# Varying a minibinder against ribosomal protein bL9

The target is the bacterial large ribosomal subunit protein bL9.

Target sequence: MEVLLRKDVDKLGKKGEIVKVKNGYGRNFLIPKGFAVLATKGNLKIFEEEKKIELRREEKKKKAAEELAKKIKKISVTIVRHAGEGDKLYGSVTNADIAEALNSEGFEVDKKDVLLEEPIKSLGVYSIQVKLHPEVTSEVKVWVVKEKEEE

Starting binder sequence: SRLDRRIRLLQDFHRDLIASHKRLTRKLADGRRTGSLSGAELRGVEARIRQVAAMKEQVKEAIPAVKERRARERAAARLAQ

This is the structural model for those sequences.
């Protein structure tokens, strides 16, 4: 029997391939478990329509991330910290702090998507990479400035 | 507001960078003249001067951009009222 794979199946084929299998394997394993359907014209049309919808969704997600990347690249964020002699911070600036600063600007950025190898421990300006999509990375300029003392 | 505070923080940082640049330039000149700094120390002061100078130029450019954003937000708020 010929079946359309709905999922990748090791040593048989990838999702979307039509493969010829023994009738028992198709009827008693692949189809009941949801790994495949009969390779009928109706099932092929359904699969192609589902594929189109999925591709549109993925393309929309990527385009949205690219537009967001353009916006993030044009902005800067300012983080205020107490600092001692030699521009050293009493604490540090982490990826969570940068994500929070971006989110206060109206973006939606998870701290794990802020690519910071080590916490920032000095005043200055930093260019920090932000992963917005598996294929889209942007940069944000981060100003770490000293808290102004009042009175 | 939020942007007013950011502008003040950047302006204060700019003034601190100007002062730091002057202090480091003097430290370098004195260290060369008197021989009080090793070759490695001189290179360290030179690297710090370059860092401070680069930050000084970046903040000088950033302040007008934040002021322009503030003007746009104030104008939008007036139209919304």
């Amino acid at each position: 029997m010929e079946v359309l794979l709905r999922k990748d199946v090791d040593k048989l084929g990838k999702k979307g391939e039509i493969v010829k299998v023994k009738n028992g394997y198709g009827r008693n394993f692949l189809i009941p478990k949801g790994f495949a359907v009969l390779a009928t014209k109706g099932n092929l049309k359904i699969f192609e329509e589902e594929k189109k919808i999925e591709l549109r969704r993925e393309e929309k997600k990527k385009k949205a991330a690219e537009e967001l990347a353009k916006k993030i690249k044009k902005i800067s964020v300012t983080i205020v910290r107490h600092a001692g002699e030699g521009d050293k911070l009493y604490g540090s600036v982490t990826n969570a702090d940068i994500a929070e600063a971006l989110n206060s600007e109206g973006f939606e950025v998870d701290k794990k998507d802020v690519l910071l190898e080590e916490p920032i421990k000095s005043l200055g300006v930093y260019s920090i990479q932000v992963k917005l999509h598996p294929e889209v990375t942007s940069e944000v300029k981060v100003w770490v400035v000293k808290e102004k003392e009042e009175e | 507001s939020r942007l007013d505070r950011r502008i003040r923080l950047l302006q204060d940082f700019h003034r601190d960078l100007i002062a730091s640049h002057k202090r480091l330039t003097r430290k370098l000149a004195d260290g060369r003249r008197t021989g009080s700094l090793s070759g490695a120390e001189l290179r360290g002061v030179e690297a710090r001067i370059r860092q401070v100078a680069a930050m000084k130029e970046q903040v000088k450019e950033a302040i007008p951009a934040v002021k322009e954003r503030r003007a746009r937000e104030r104008a939008a708020a007036r139209l919304a009222q």

All structures and binding outcomes described here are computed, not measured.

## Trial 1: A62I

From what the model says, A62I likely diminishes binding relative to the starting design, our first reference (the best design so far). The substitution replaces a small methyl group in the binder's second helix with a bulkier, branched side chain. Neither version can be placed on the target reliably, so contacts cannot explain the loss. The reference keeps A62.

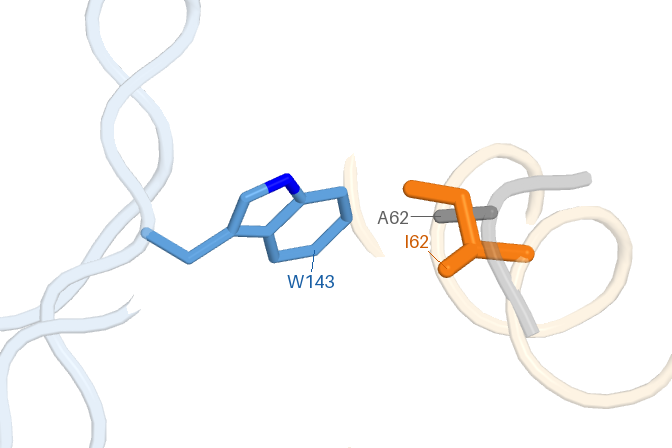
Binder substitution A62I beside target W143, with the old side chain in gray, the new one in orange and target residues in blue. The close-ups each come from a single predicted structure, whose polar contacts are dashed; only those that persist from model to model count as bonds in the text.

## Trial 2: D12E

With D12E, the binder is predicted to bind the target less readily. This position in the first helix keeps its negative charge, while the side chain grows by one methylene group. The binding arrangement is uncertain before and after, leaving the cause unknown, and D12 stays.

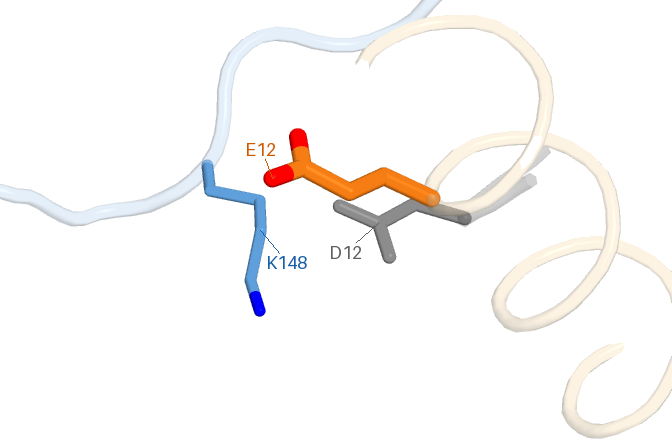
Binder substitution D12E, shown with target K148.

## Trial 3: A62M+R69H

As I read the prediction, A62M+R69H is a loss for binding. In the second helix, alanine becomes a long, flexible methionine, and arginine becomes a shorter, mostly uncharged histidine. There are no dependable contacts to compare, and the effects of the two substitutions cannot be separated. Neither is kept.

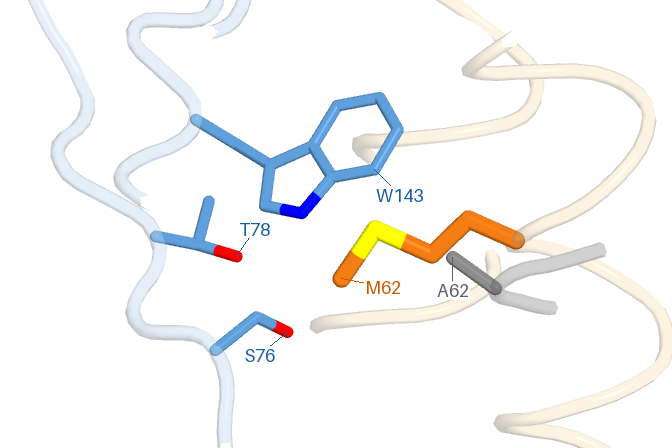
Binder substitution A62M, shown with target S76, T78 and W143.

## Trial 4: D12K+R48K

The model suggests that D12K+R48K weakens binding. D12K reverses a charge in the first helix, whereas R48K preserves a positive charge in the second. The reversal is chemically more drastic, but without a trustworthy picture of the complex, that is no reason to blame it alone. The reference is unchanged.

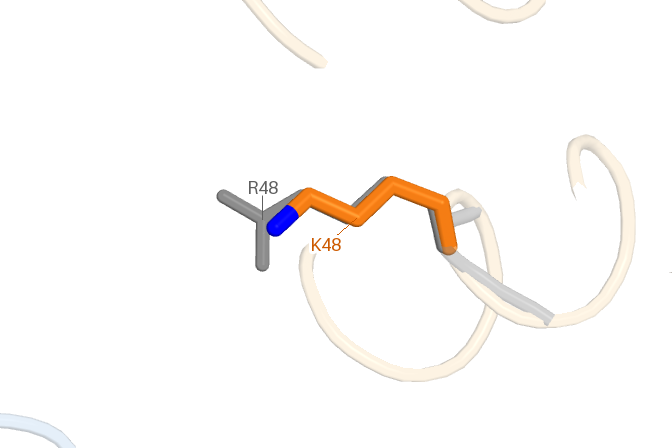
Binder substitution R48K, with the old binder laid onto the new pose and no target residue close enough to draw.

## Trial 5: R48K

Carrying R48K alone, the binder is expected to bind less readily. The loss in trial 4 therefore need not have come from D12K. Lysine lacks arginine's broad, hydrogen-bonding guanidinium group, so charge may not be all that matters here, although the binder's placement is too uncertain to confirm this. R48 stays.

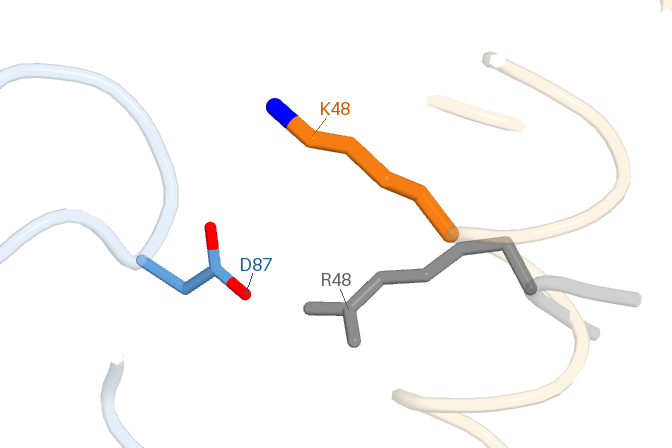
Binder substitution R48K, shown with target D87.

## Trial 6: R5L

By my reading, R5L is a predicted loss for binding. It trades a charged side chain in the first helix for a hydrophobic one. Both residues generally suit helices, and neither design yields a well-defined interface that could account for the difference. The reference retains R5.

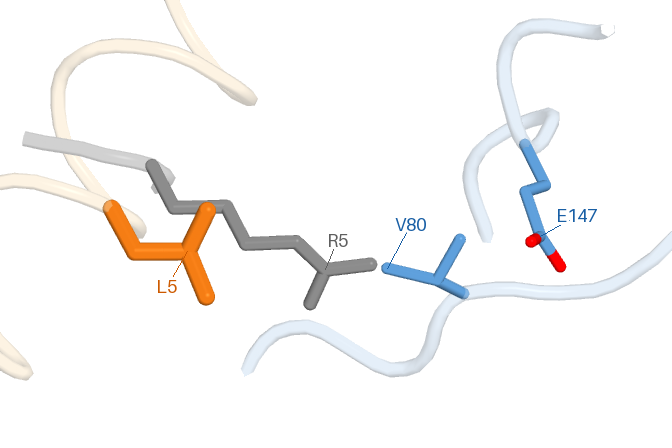
Binder substitution R5L, shown with target V80 and E147.

## Trial 7: D12N

According to the model, D12N likely has little effect on binding. Asparagine is about the size of aspartate but neutral. Since the longer glutamate fares worse, size may matter more than charge at binder position 12, though there are still no reliable contacts to support that inference. D12N is not adopted.

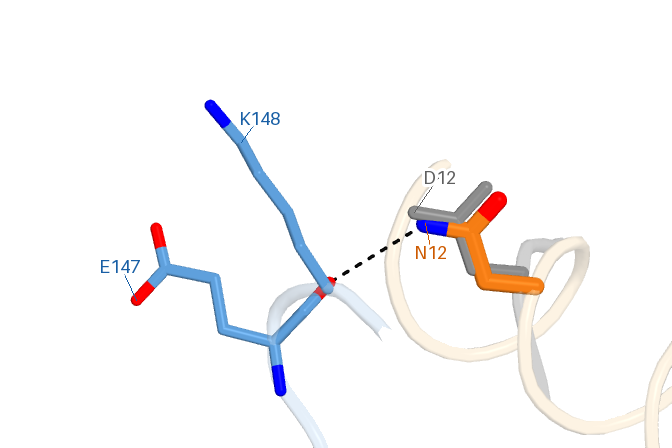
Binder substitution D12N, shown with target E147 and K148.

## Trial 8: V59Y+A62M

With V59Y+A62M, the modelled binder engages the target less readily. The substitutions add bulk about one turn apart on the same side of the second helix. Crowding is plausible, particularly as every variant with a larger residue 62 has fared worse, but the geometry is unresolved and neither substitution is tested alone. Both are dropped.

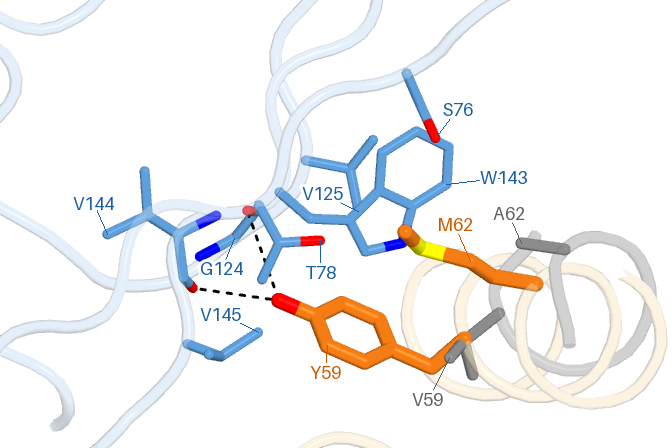
Binder substitutions V59Y+A62M, shown with target residues including G124, V125 and W143.

## Trial 9: F13E

I read F13E as a loss for predicted binding. An aromatic ring in the first helix gives way to a carboxylate, which is costly to bury away from water. Lost hydrophobic packing could be responsible, but neither design settles convincingly on the target. F13 stays.

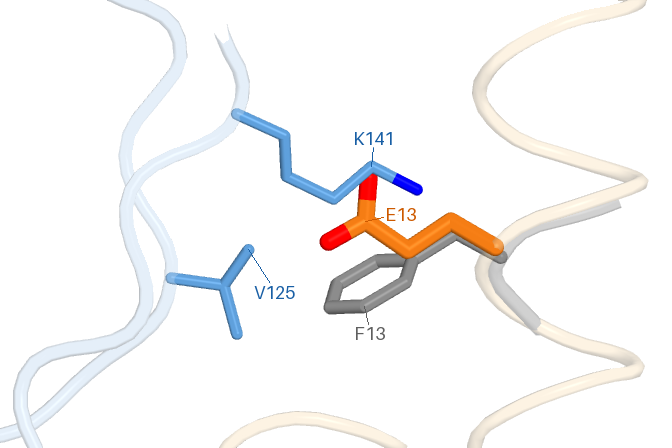
Binder substitution F13E with target V125 and K141, the old binder laid onto the new pose.

## Trial 10: V59A

From what the model says, V59A likely enhances binding. Where the reference has no dependable placement, this variant has a defined one, with A59 in the binder's second helix resting against W143 on a target strand.

A methyl group may let the helix approach the broad tryptophan ring more closely than branched valine does. Alanine also favors helix formation more than valine. Either explanation fits the poor showing of the tyrosine-containing variant in trial 8. The V59A design becomes the reference.

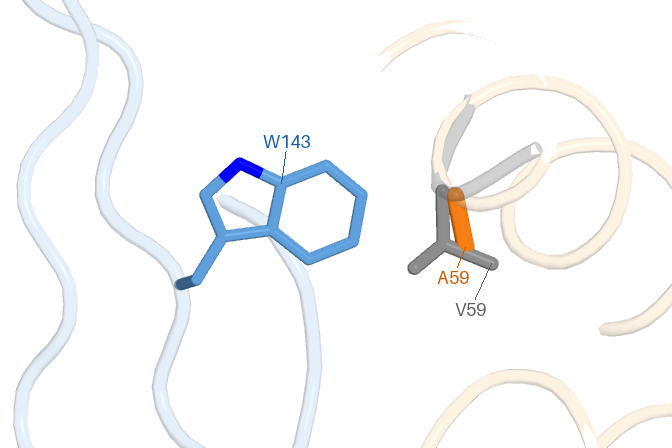
Binder substitution V59A, shown with target W143.

## Trial 11: Q58N

Given Q58N, the binder is predicted to bind far less readily. In the reference, Q58 of the second helix hydrogen-bonds to target K141 and lies against target W143. With asparagine there, the binder no longer has a reliable placement.

The amide survives, but the side chain is one methylene shorter. Glutamine's length probably lets it reach its polar partner while also covering the tryptophan, a reminder that a conservative substitution can have a large effect. Q58 stays.

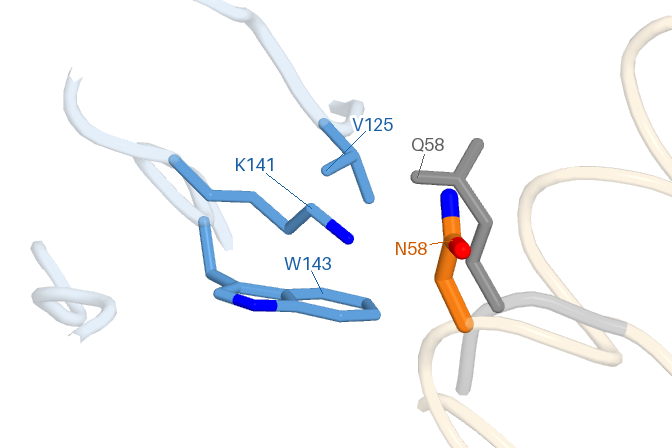
Binder substitution Q58N, shown with target V125, K141 and W143.

## Trial 12: R2Y+D16W

As I see it, R2Y+D16W is close to a non-event for predicted binding. Both positions lie in the first helix. Binder R2 forms a salt bridge with target E105, whereas Y2 hydrogen-bonds to that glutamate and packs against it. Binder D16 pairs with target K148, whereas W16 lies against target G86, D87 and L123.

Elsewhere, binder R6 gains hydrogen bonds to target S76 and T78, and binder Q58 loses its bond to target K141. The gains and losses may roughly cancel, so new contacts need not mean a better design. Neither substitution is carried forward.

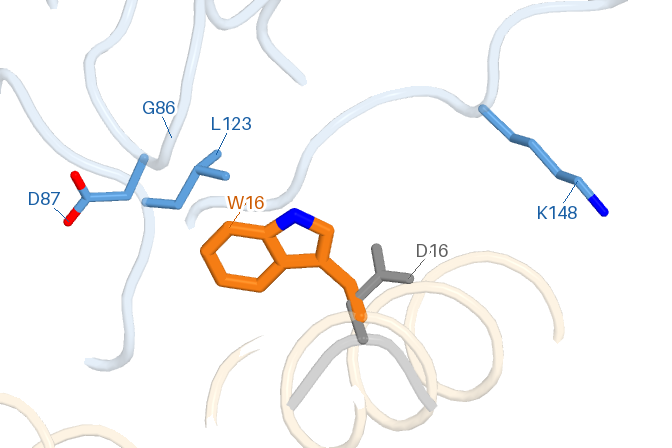
Binder substitution D16W, shown with target G86, D87, L123 and K148.

## Trial 13: R6Q

The model indicates that R6Q greatly enhances binding. In the first helix, R6 rests on target T78 and forms a salt bridge with target E105. Q6 instead hydrogen-bonds to the backbone and side chain of target S76, and to target T78. Glutamine's amide can both donate and accept hydrogen bonds, which appears to suit this hydroxyl-bearing strand.

Binder L9 also gains packing against target T78, and binder F13 against target L123, suggesting that the helix seats more snugly. The improvement comes despite several lost contacts: binder R5's salt bridge with target E147, binder M55's packing with target V125, and binder Q58's hydrogen bond to target K141. The reference now carries R6Q+V59A.

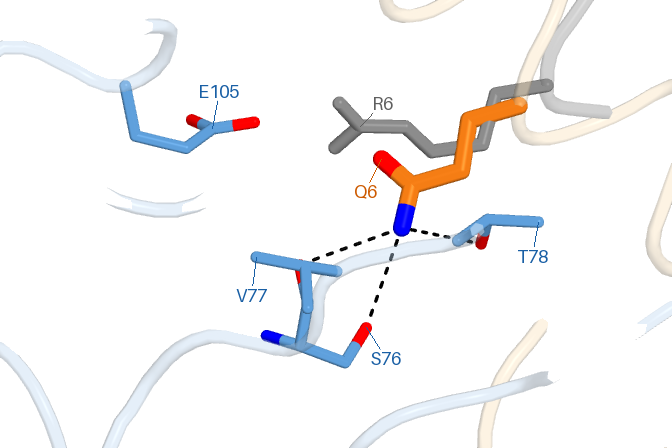
Binder substitution R6Q, shown with target S76, V77, T78 and E105.

## Trial 14: D12N

With D12N on this reference, the binder is expected to bind much as before. Aspartate and asparagine both rest against K148 in a target loop, so the negative charge seems dispensable, as in trial 7. Binder R5 regains its salt bridge with target E147, without an evident net benefit. The reference keeps D12.

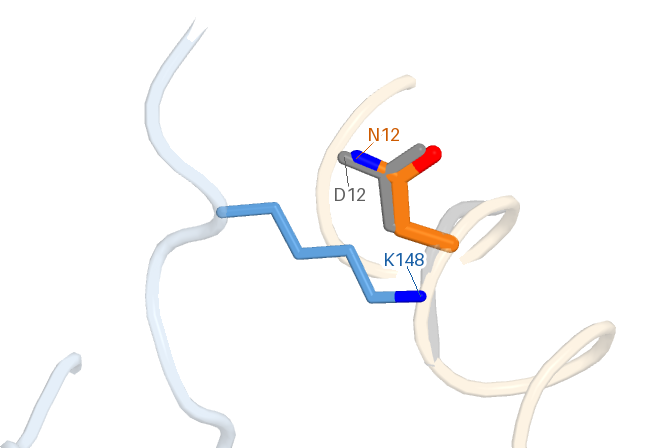
Binder substitution D12N, shown with target K148.

## Trial 15: L10F+F13W

On my reading of the model, L10F+F13W is a large loss for binding. In the reference's first helix, L10 touches target W143, and F13 nestles among target L123, G124, W143 and V145. Once both are enlarged, the model cannot place the binder with confidence.

The larger rings may overfill a hydrophobic patch that is already well fitted, although either substitution, or the combination, could be responsible. L10 and F13 stay.

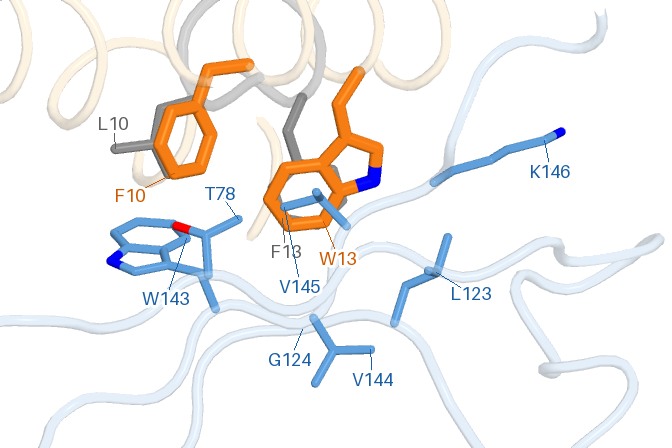
Binder substitutions L10F+F13W, shown with target residues including L123, G124, W143 and V145.

## Trial 16: A54N+K56I

Going by the model, A54N+K56I likely enhances binding. The pair adds a polar amide to the second helix and replaces a lysine there with a hydrophobic side chain. Neither position makes a consistent target contact, before or after.

Nearby, however, binder M55 regains its packing against target V125, and binder Q58 its hydrogen bond to target K141. The effect may be indirect, through a small adjustment of the helix, but the contacts do not show how it arises or which substitution is responsible. Both are carried forward.

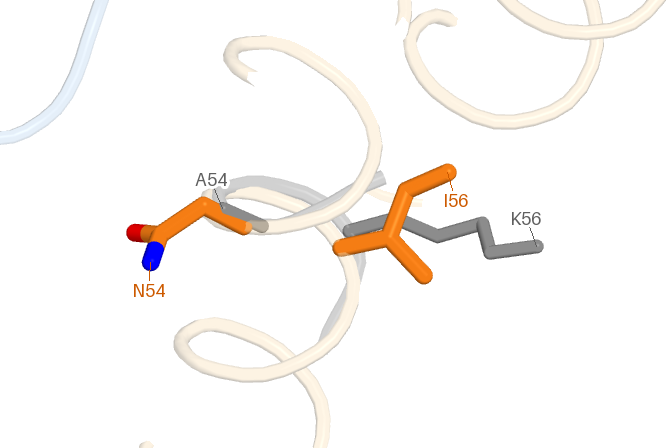
Binder substitutions A54N+K56I, with no target residue close enough to draw.

## The final design

The best design overall is that of trial 16, carrying R6Q+A54N+K56I+V59A. It is predicted to bind far better than the starting design, and its interface is modelled with confidence.

Final binder sequence: SRLDRQIRLLQDFHRDLIASHKRLTRKLADGRRTGSLSGAELRGVEARIRQVANMIEQAKEAIPAVKERRARERAAARLAQ

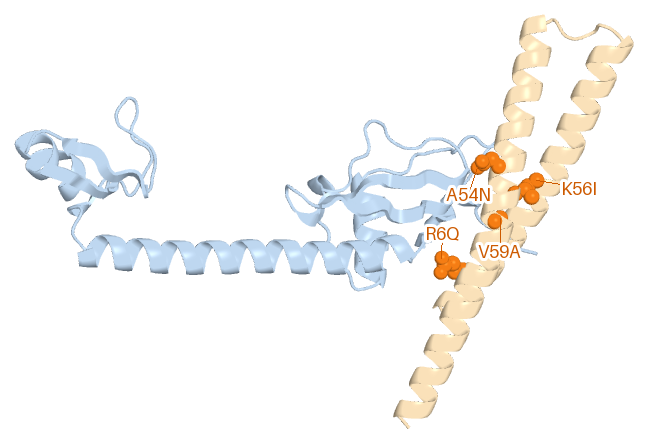
The whole final complex, with the target in pale blue, the binder in pale orange and the side chains that differ from the start as orange spheres.

## What this target wants from a binder

The predictions favor close, carefully sized packing around target W143, supplied by binder L10, F13, Q58, A59 and A62. Alanine is the preferred residue among those tried at binder positions 59 and 62, and phenylalanine at 13. Position 58 favors glutamine, long enough to touch target V125 and W143 while bonding to target K141. Binder L9 extends the packing over target T78, V80 and V145, and binder M55 over target G124 and V125.

Around this core, the predictions favor glutamine over arginine at binder position 6, for hydrogen bonds to target S76 and T78. Arginines meet the target's acidic residues: binder R2 and R69 pair with target E105, and binder R48 with target D87. Away from direct contact, binder N54 and I56 are favored as a pair, while position 12 tolerates aspartate or asparagine.

The predictions argue against shortening binder Q58, enlarging A62, putting an acid in place of F13, or enlarging L10 and F13 together. D12E, R48K and R5L are also disfavored, though they are tested only on the starting design, whose placement is uncertain. Overall, the modelled interface rewards side chains that fit in length and shape over added bulk.